Q: The site on this archaeal HEPN domain-containing protein mixes tyrosines with charged side chains. How does a binder cover those rings while accommodating the polar groups around them?

The target: MRQIKTFEEYIQRGIIKKISRDNQRAKSLIIESERKMNSLKEKLEKISIKNENANDFVEYCYDIMMIRIRAKLLLEGYSSSGQGAHEAEVSYTKHLGLNDNDIQFLDQIRYYRNGILYYGTQLDKEYAEKVIQFINKIYPKLKNVIK

The starting 76-residue minibinder: GFERVHDRSERIRQRLSPEQFAEYQQITKAAARRRGVDPAQIPELNLAPDEEVAAHERLFLEAIDEALAELRRRYQ

This is the structural model for those sequences.
Amino acid sequence: MRQIKTFEEYIQRGIIKKISRDNQRAKSLIIESERKMNSLKEKLEKISIKNENANDFVEYCYDIMMIRIRAKLLLEGYSSSGQGAHEAEVSYTKHLGLNDNDIQFLDQIRYYRNGILYYGTQLDKEYAEKVIQFINKIYPKLKNVIK
Amino acid sequence: GFERVHDRSERIRQRLSPEQFAEYQQITKAAARRRGVDPAQIPELNLAPDEEVAAHERLFLEAIDEALAELRRRYQ
Repeated sequence: MRQIKTFEEYIQRGIIKKISRDNQRAKSLIIESERKMNSLKEKLEKISIKNENANDFVEYCYDIMMIRIRAKLLLEGYSSSGQGAHEAEVSYTKHLGLNDNDIQFLDQIRYYRNGILYYGTQLDKEYAEKVIQFINKIYPKLKNVIK
Repeated sequence: GFERVHDRSERIRQRLSPEQFAEYQQITKAAARRRGVDPAQIPELNLAPDEEVAAHERLFLEAIDEALAELRRRYQ
């Protein structure tokens, strides 16, 4: 079974770097993520999820989760850049309390989102519904302060 | 996983028009399938051993090279 590398390994590789804490940029990202979560709720009240719009919902949910993870990294004095930055950000979620199954699912969403952008992947309604259930489940954890 | 493919694909996407990129995607998908790499199955690779992921990534990079060569041929 493939293993997601530890956050510390990405630091060793230079993908994650320790920086001065950037509370102002983190606050901007938090505001953006909350605005997007509210917009998602409004969309779901007004628009039925269908095969034709599934990609949009998955991309939107993925963006929200990643924005929040990046905000947490900035609050803790980390930045990510370059090849593998998204994978490194996913690995950080173990520090936010996600279990291995949730981390694996988030990493799968990352693969599918890249498929949408680069291979013309078309996801279905069922998968989009699973992603929406997932973000509702984990978003509170993405908001929590690390002990 | 697949970060070399994704990074290269993003650079190509930024350089091509949307219409050219759609054409590139169709050629790349066909070339990948001929090499035994079904693009629809790539997300399942997040559960595969690192060696298997790397092998599929190498084959997909070859498919990208073929697609770029084909596009150059079409627009000579």

A: Each mutant probes that problem against the reference, the best design so far. All structures and outcomes here are computed, and none is measured.

Q: Binder Gly1 makes backbone hydrogen bonds to target Glu87 and Tyr111. Is G1S predicted to bind worse?

A: No, equivalently, so the reference stays. Ser1 bonds to the same partners, which may explain the tie.

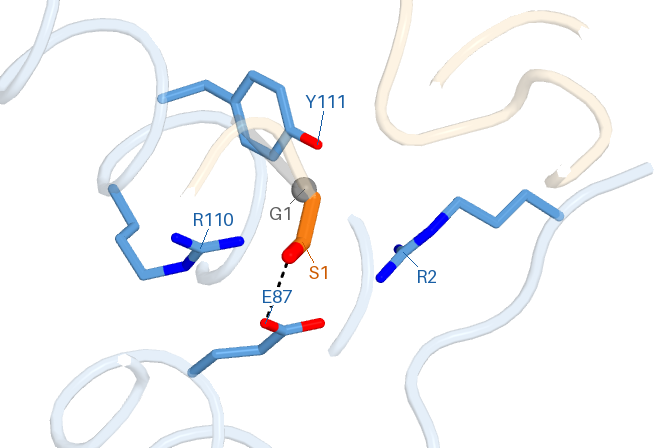
G1S, with the old residue gray, the new one orange, and target residues including Glu87 and Tyr111 blue. These views use one predicted model apiece and draw its polar contacts as dashes; the text counts only contacts that most of the models share.

Q: Lys29, in binder helix 2, only grazes target Tyr119. Should K29V be considered a downgrade?

A: No, a predicted upgrade, and it becomes the reference. Val29 rests against Tyr119, although binder Leu47 loses a backbone hydrogen bond to target Arg2. A compact nonpolar group probably suits the ring better than a flexible, charged one.

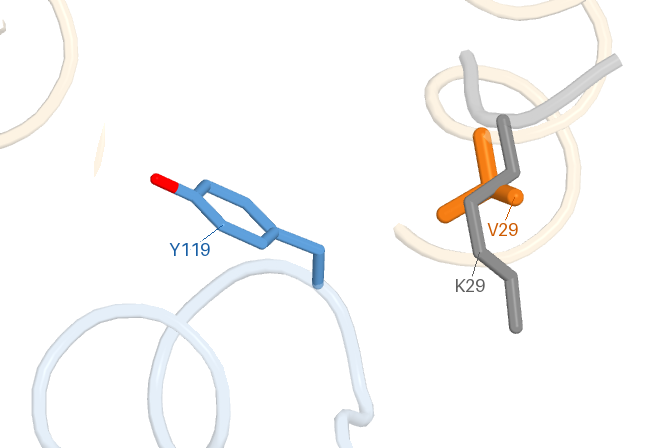
K29V beside target Tyr119.

Q: In the binder, helix 1's His6 hydrogen-bonds to target Asn114 and Tyr119 and touches Tyr118, while loop residue Ala48 skims target Arg2. Could H6R/A48Q tighten the hold?

A: No, the predicted hold is far looser. No reliable pose emerges, so contacts cannot explain it or separate the substitutions.

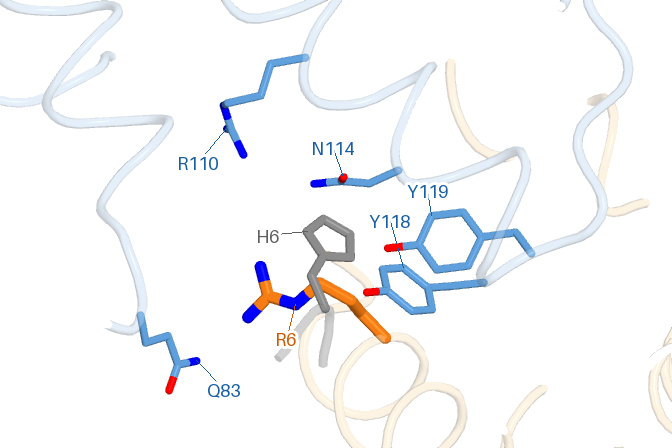
H6R near target Asn114, Tyr118 and Tyr119.

Q: H6F gives up those same histidine hydrogen bonds. Is it a stronger or weaker binder?

A: Far stronger in the prediction, and it is carried forward. Phe6 nestles among target Tyr111, Asn114, Tyr118 and Tyr119, and binder Ser9 gains a hydrogen bond to Tyr119. This aromatic pocket seems to value a nonpolar ring above histidine's polar bonds.

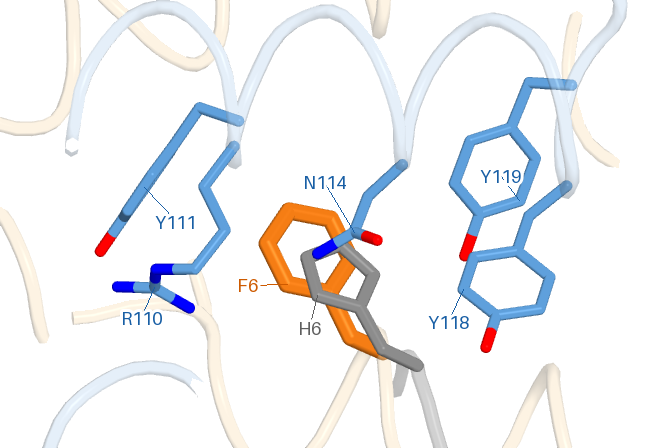
H6F with target Tyr111, Asn114, Tyr118 and Tyr119.

Q: Glu3, in binder helix 1, forms a salt bridge with target Arg110 but lies near the like-charged Glu87. Is E3L an improvement?

A: No, a predicted regression. Leu3 meets target Gln83 and Gly84, but losing the salt bridge probably outweighs any relief from repulsion.

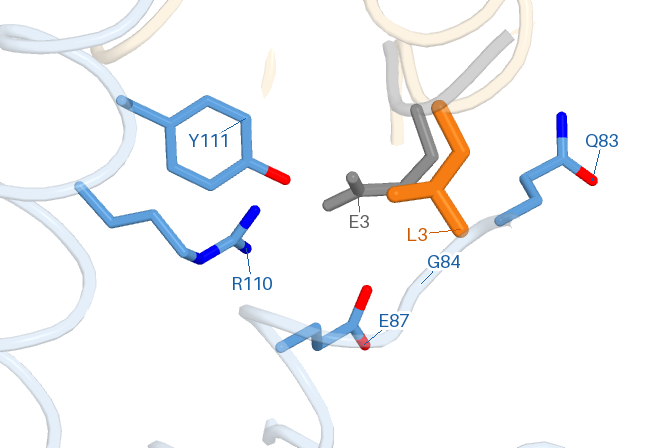
E3L with target Gln83, Gly84, Glu87 and Arg110.

Q: Binder Gly1 has a backbone hydrogen bond to target Tyr111, and Asp7 in binder helix 1 touches and hydrogen-bonds to target Gln83. Is G1Q/D7P worse?

A: Yes, far worse as modelled. Gln1 keeps the backbone bond, while Pro7 touches Gln83 without bonding. Proline may disrupt the helix, though neither substitution is isolated.

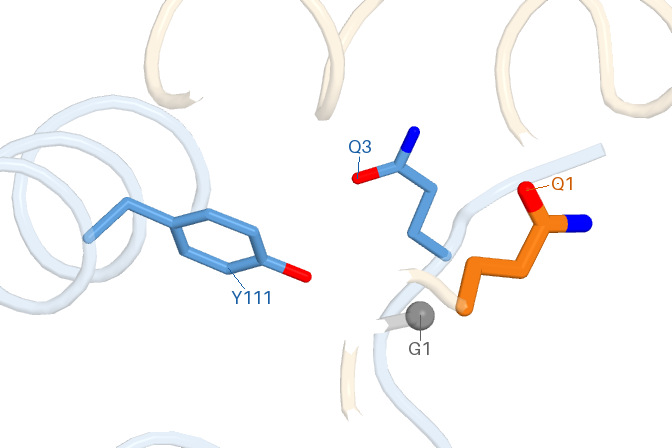
G1Q near target Gln3 and Tyr111.

Q: In this reference, binder Gly1 bonds to target Tyr111 but no longer to Glu87. Is G1S a downgrade here?

A: No, essentially a lateral move in the prediction, so glycine stays. Ser1 trades the Tyr111 bond for one to Glu87, apparently an even exchange.

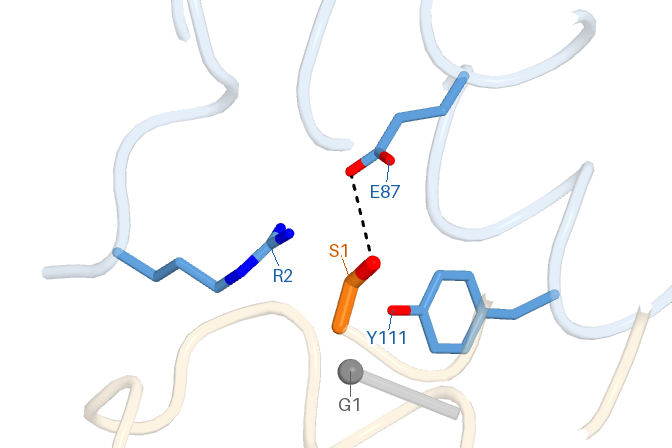
G1S with target Arg2, Glu87 and Tyr111.

Q: Thr28 in binder helix 2 contacts target Tyr119, and Asn46 in binder helix 3 touches and hydrogen-bonds to target Tyr111. Could T28F/N46Y give a tighter hold?

A: Yes, a tighter predicted hold, and both enter the reference. Phe28 still meets Tyr119. Tyr46 spans target Gln104, Asp107, Gln108 and Tyr111, hydrogen-bonding to Asp107. That wider coverage may help, but this pair alone cannot assign credit.

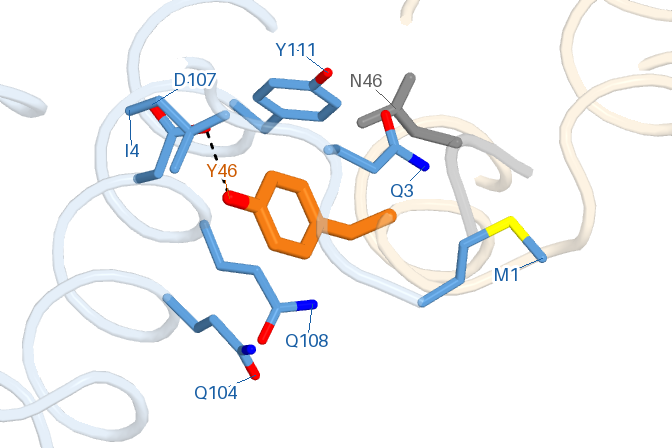
N46Y with target Gln104, Asp107, Gln108 and Tyr111.

Q: Phe21 in binder helix 2 leans on target Tyr118, and Leu47 in binder helix 3 brushes target Met1 and Gln104. Is F21M/L47V stronger or weaker?

A: Far weaker, as computed. Met21 still reaches Tyr118 and Val47 meets Met1, but binder Pro43 loses target Tyr111 and binder Tyr46 loses its packing against Gln104. The missing ring or a shifted helix 3 could be responsible.

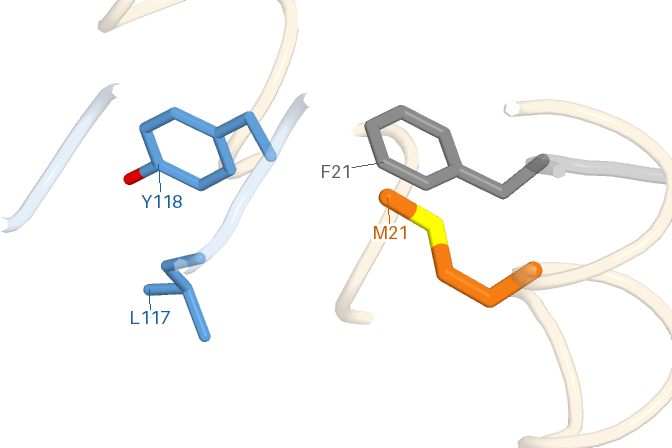
F21M beside target Leu117 and Tyr118.

Q: Binder Tyr46 covers the target from Gln104 to Tyr111 and bonds to Asp107. Does reverting it with Y46N improve binding?

A: No, predicted binding is neither better nor worse, and Tyr46 stays. Asn46 touches and hydrogen-bonds to Tyr111, while binder Asp50 gains a salt bridge with target Arg2, perhaps offsetting the smaller footprint.

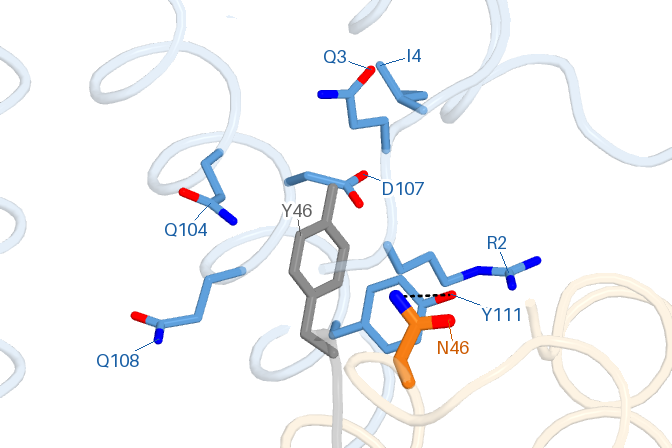
Y46N with target Arg2, Gln104, Asp107 and Tyr111.

Q: Binder Glu3 pairs with target Arg110 and presses against Glu87, while binder Leu47 hardly reaches target Met1 and Gln104. Is E3H/L47Q worse?

A: Yes, it is predicted to be worse. His3 contacts target Gln83, Gln47 remains peripheral, and binder Tyr46 loses target Asp107. The missing salt bridge is a plausible cause, as with E3L, but Gln47 may contribute.

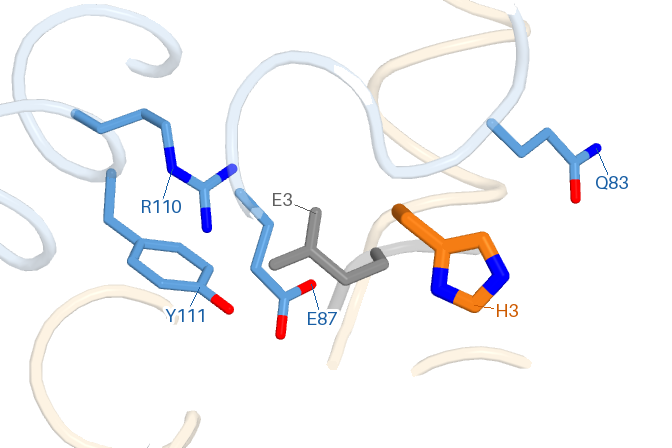
E3H with target Gln83, Glu87 and Arg110.

Q: Binder Phe28 lies against target Tyr119. Should the reversion F28T count as a downgrade?

A: No, a computed upgrade, and the new reference. Thr28 keeps that contact, binder Val5 and Ser9 regain theirs with Tyr119, and binder Glu3 adds a salt bridge to target Arg2. The smaller residue may let its neighbours settle. The earlier pair's gain thus seems to come from Tyr46, although its benefit does not show alongside Phe28.

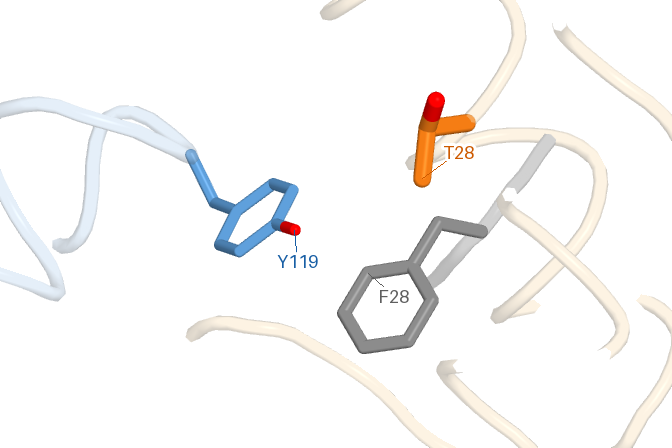
F28T beside target Tyr119.

Q: Binder Asp7 touches target Gln83, and Ile64 in binder helix 4 just reaches target Tyr119. Could D7T/I64L tighten the hold?

A: No, the modelled hold loosens. Both replacements keep similar contacts, which leaves the cause unclear, though binder Pro39 loses a backbone hydrogen bond to target Thr121 and binder Ile42 loses target Gly115.

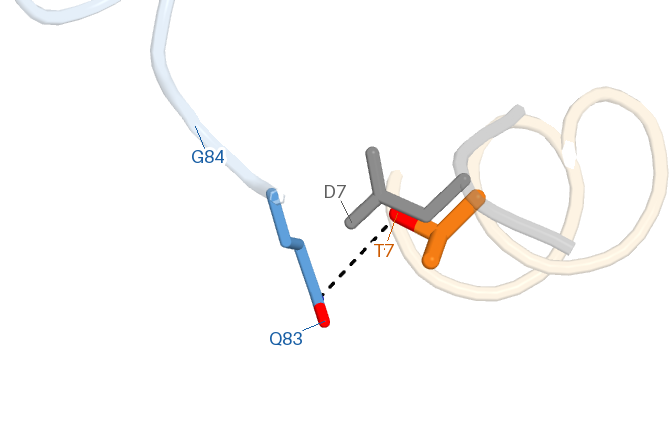
D7T near target Gln83 and Gly84.

Q: Gln25, in binder helix 2, hydrogen-bonds to the backbone of target Leu117 and Tyr118 and rests on the latter. Is Q25M stronger or weaker?

A: Neither, it is predicted about on par, and Gln25 stays. Met25 lies along target Tyr118 and Tyr119, perhaps making up in packing for the lost bonds.

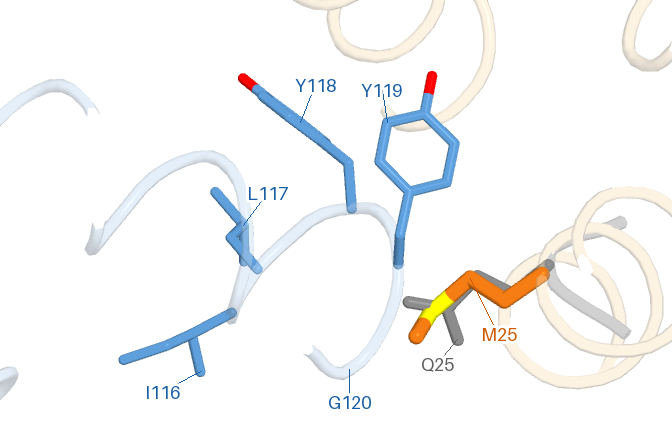
Q25M with target Leu117, Tyr118 and Tyr119.

Q: Ile42, in binder helix 3, fits against target Tyr111, Gly115 and Tyr119. Is I42V an improvement?

A: No, a computed regression. Val42 retains only Tyr111. With one carbon fewer, it probably underfills the space.

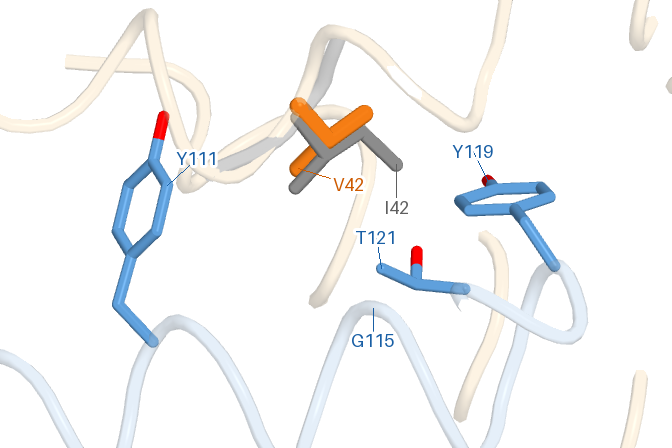
I42V with target Tyr111, Gly115 and Tyr119.

Q: Glu10, in binder helix 1, touches and hydrogen-bonds to target Tyr118. Does E10L bind worse?

A: Yes, according to the prediction. Leu10 keeps the contact but cannot hydrogen-bond, suggesting that this tyrosine benefits from a polar partner.

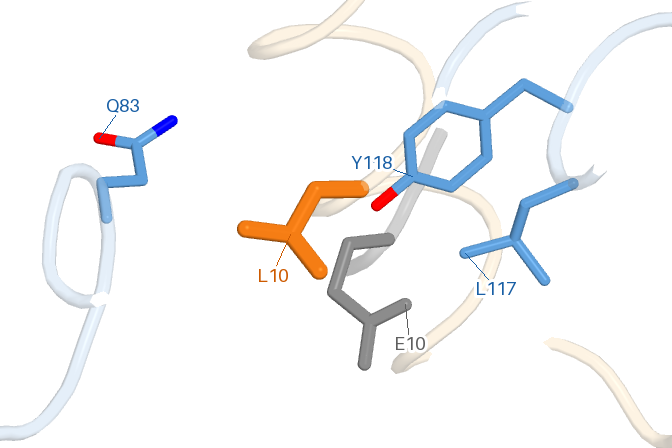
E10L near target Leu117 and Tyr118.

Q: I42Q puts an amide where binder Ile42 meets target Tyr111, Gly115 and Tyr119. Is that a downgrade?

A: Yes, a large predicted downgrade. Gln42 touches Tyr111 and bonds to its backbone but leaves the other two. Binder Thr28 also loses target Tyr119, and binder Pro39 its bond to target Thr121. A polar group seems poorly suited to this nonpolar niche.

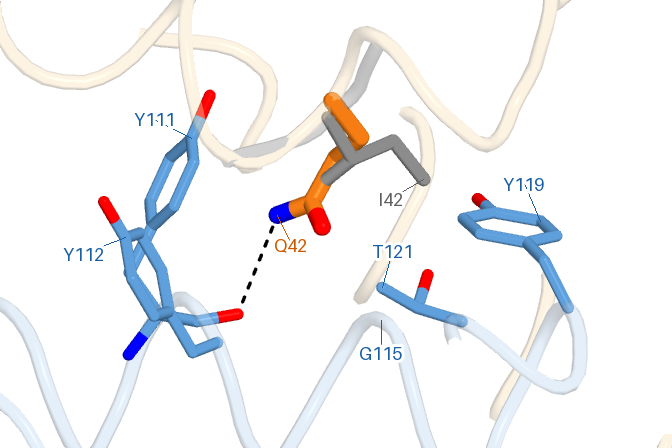
I42Q with target Tyr111, Gly115, Tyr119 and Thr121.

Q: Binder Gln25 still bonds to the target backbone at Leu117 and Tyr118. Could Q25L give a tighter hold?

A: No, a looser one is expected. Like methionine, Leu25 contacts target Tyr118 and Tyr119 without those bonds, so the contacts do not explain the difference. Branched leucine may adapt less well than flexible methionine.

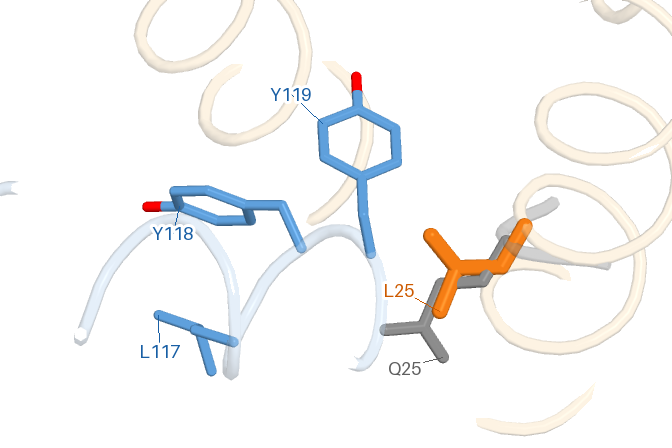
Q25L with target Leu117, Tyr118 and Tyr119.

Q: Which design comes out best overall?

A: The one carrying H6F/K29V/N46Y, which is predicted to bind far better than the start and has a confidently modelled interface.

Its sequence: GFERVFDRSERIRQRLSPEQFAEYQQITVAAARRRGVDPAQIPELYLAPDEEVAAHERLFLEAIDEALAELRRRYQ

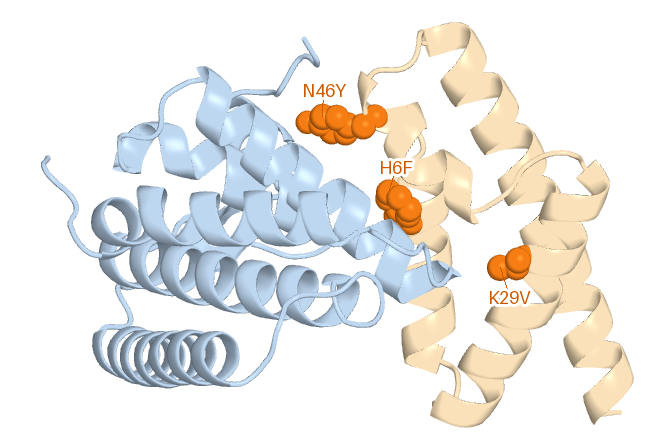
The final complex, with the target pale blue, the binder pale orange and the H6F/K29V/N46Y side chains as orange spheres.

Q: What does this target want from a binder?

A: The predictions favor close nonpolar packing around target Tyr111, Tyr118 and Tyr119. On the binder, that means phenylalanine at 6, compact valine at 29 and isoleucine at 42, with threonine preferred to a bulky ring at 28. Binder Phe21 also covers Tyr118, and binder Tyr46 extends the interface toward target Asp107, with a benefit that seems to depend on context.

They also favor polar partners around that core: binder Glu3 for target Arg2 and Arg110, binder Glu10 for target Tyr118, and binder Gln25 for the nearby target backbone, though methionine is tolerated there. They disfavor leucine at any of those three positions and a shorter or polar residue at 42. Arginine at 6, proline at 7 and methionine at 21 also warrant caution, although each appears only alongside another substitution.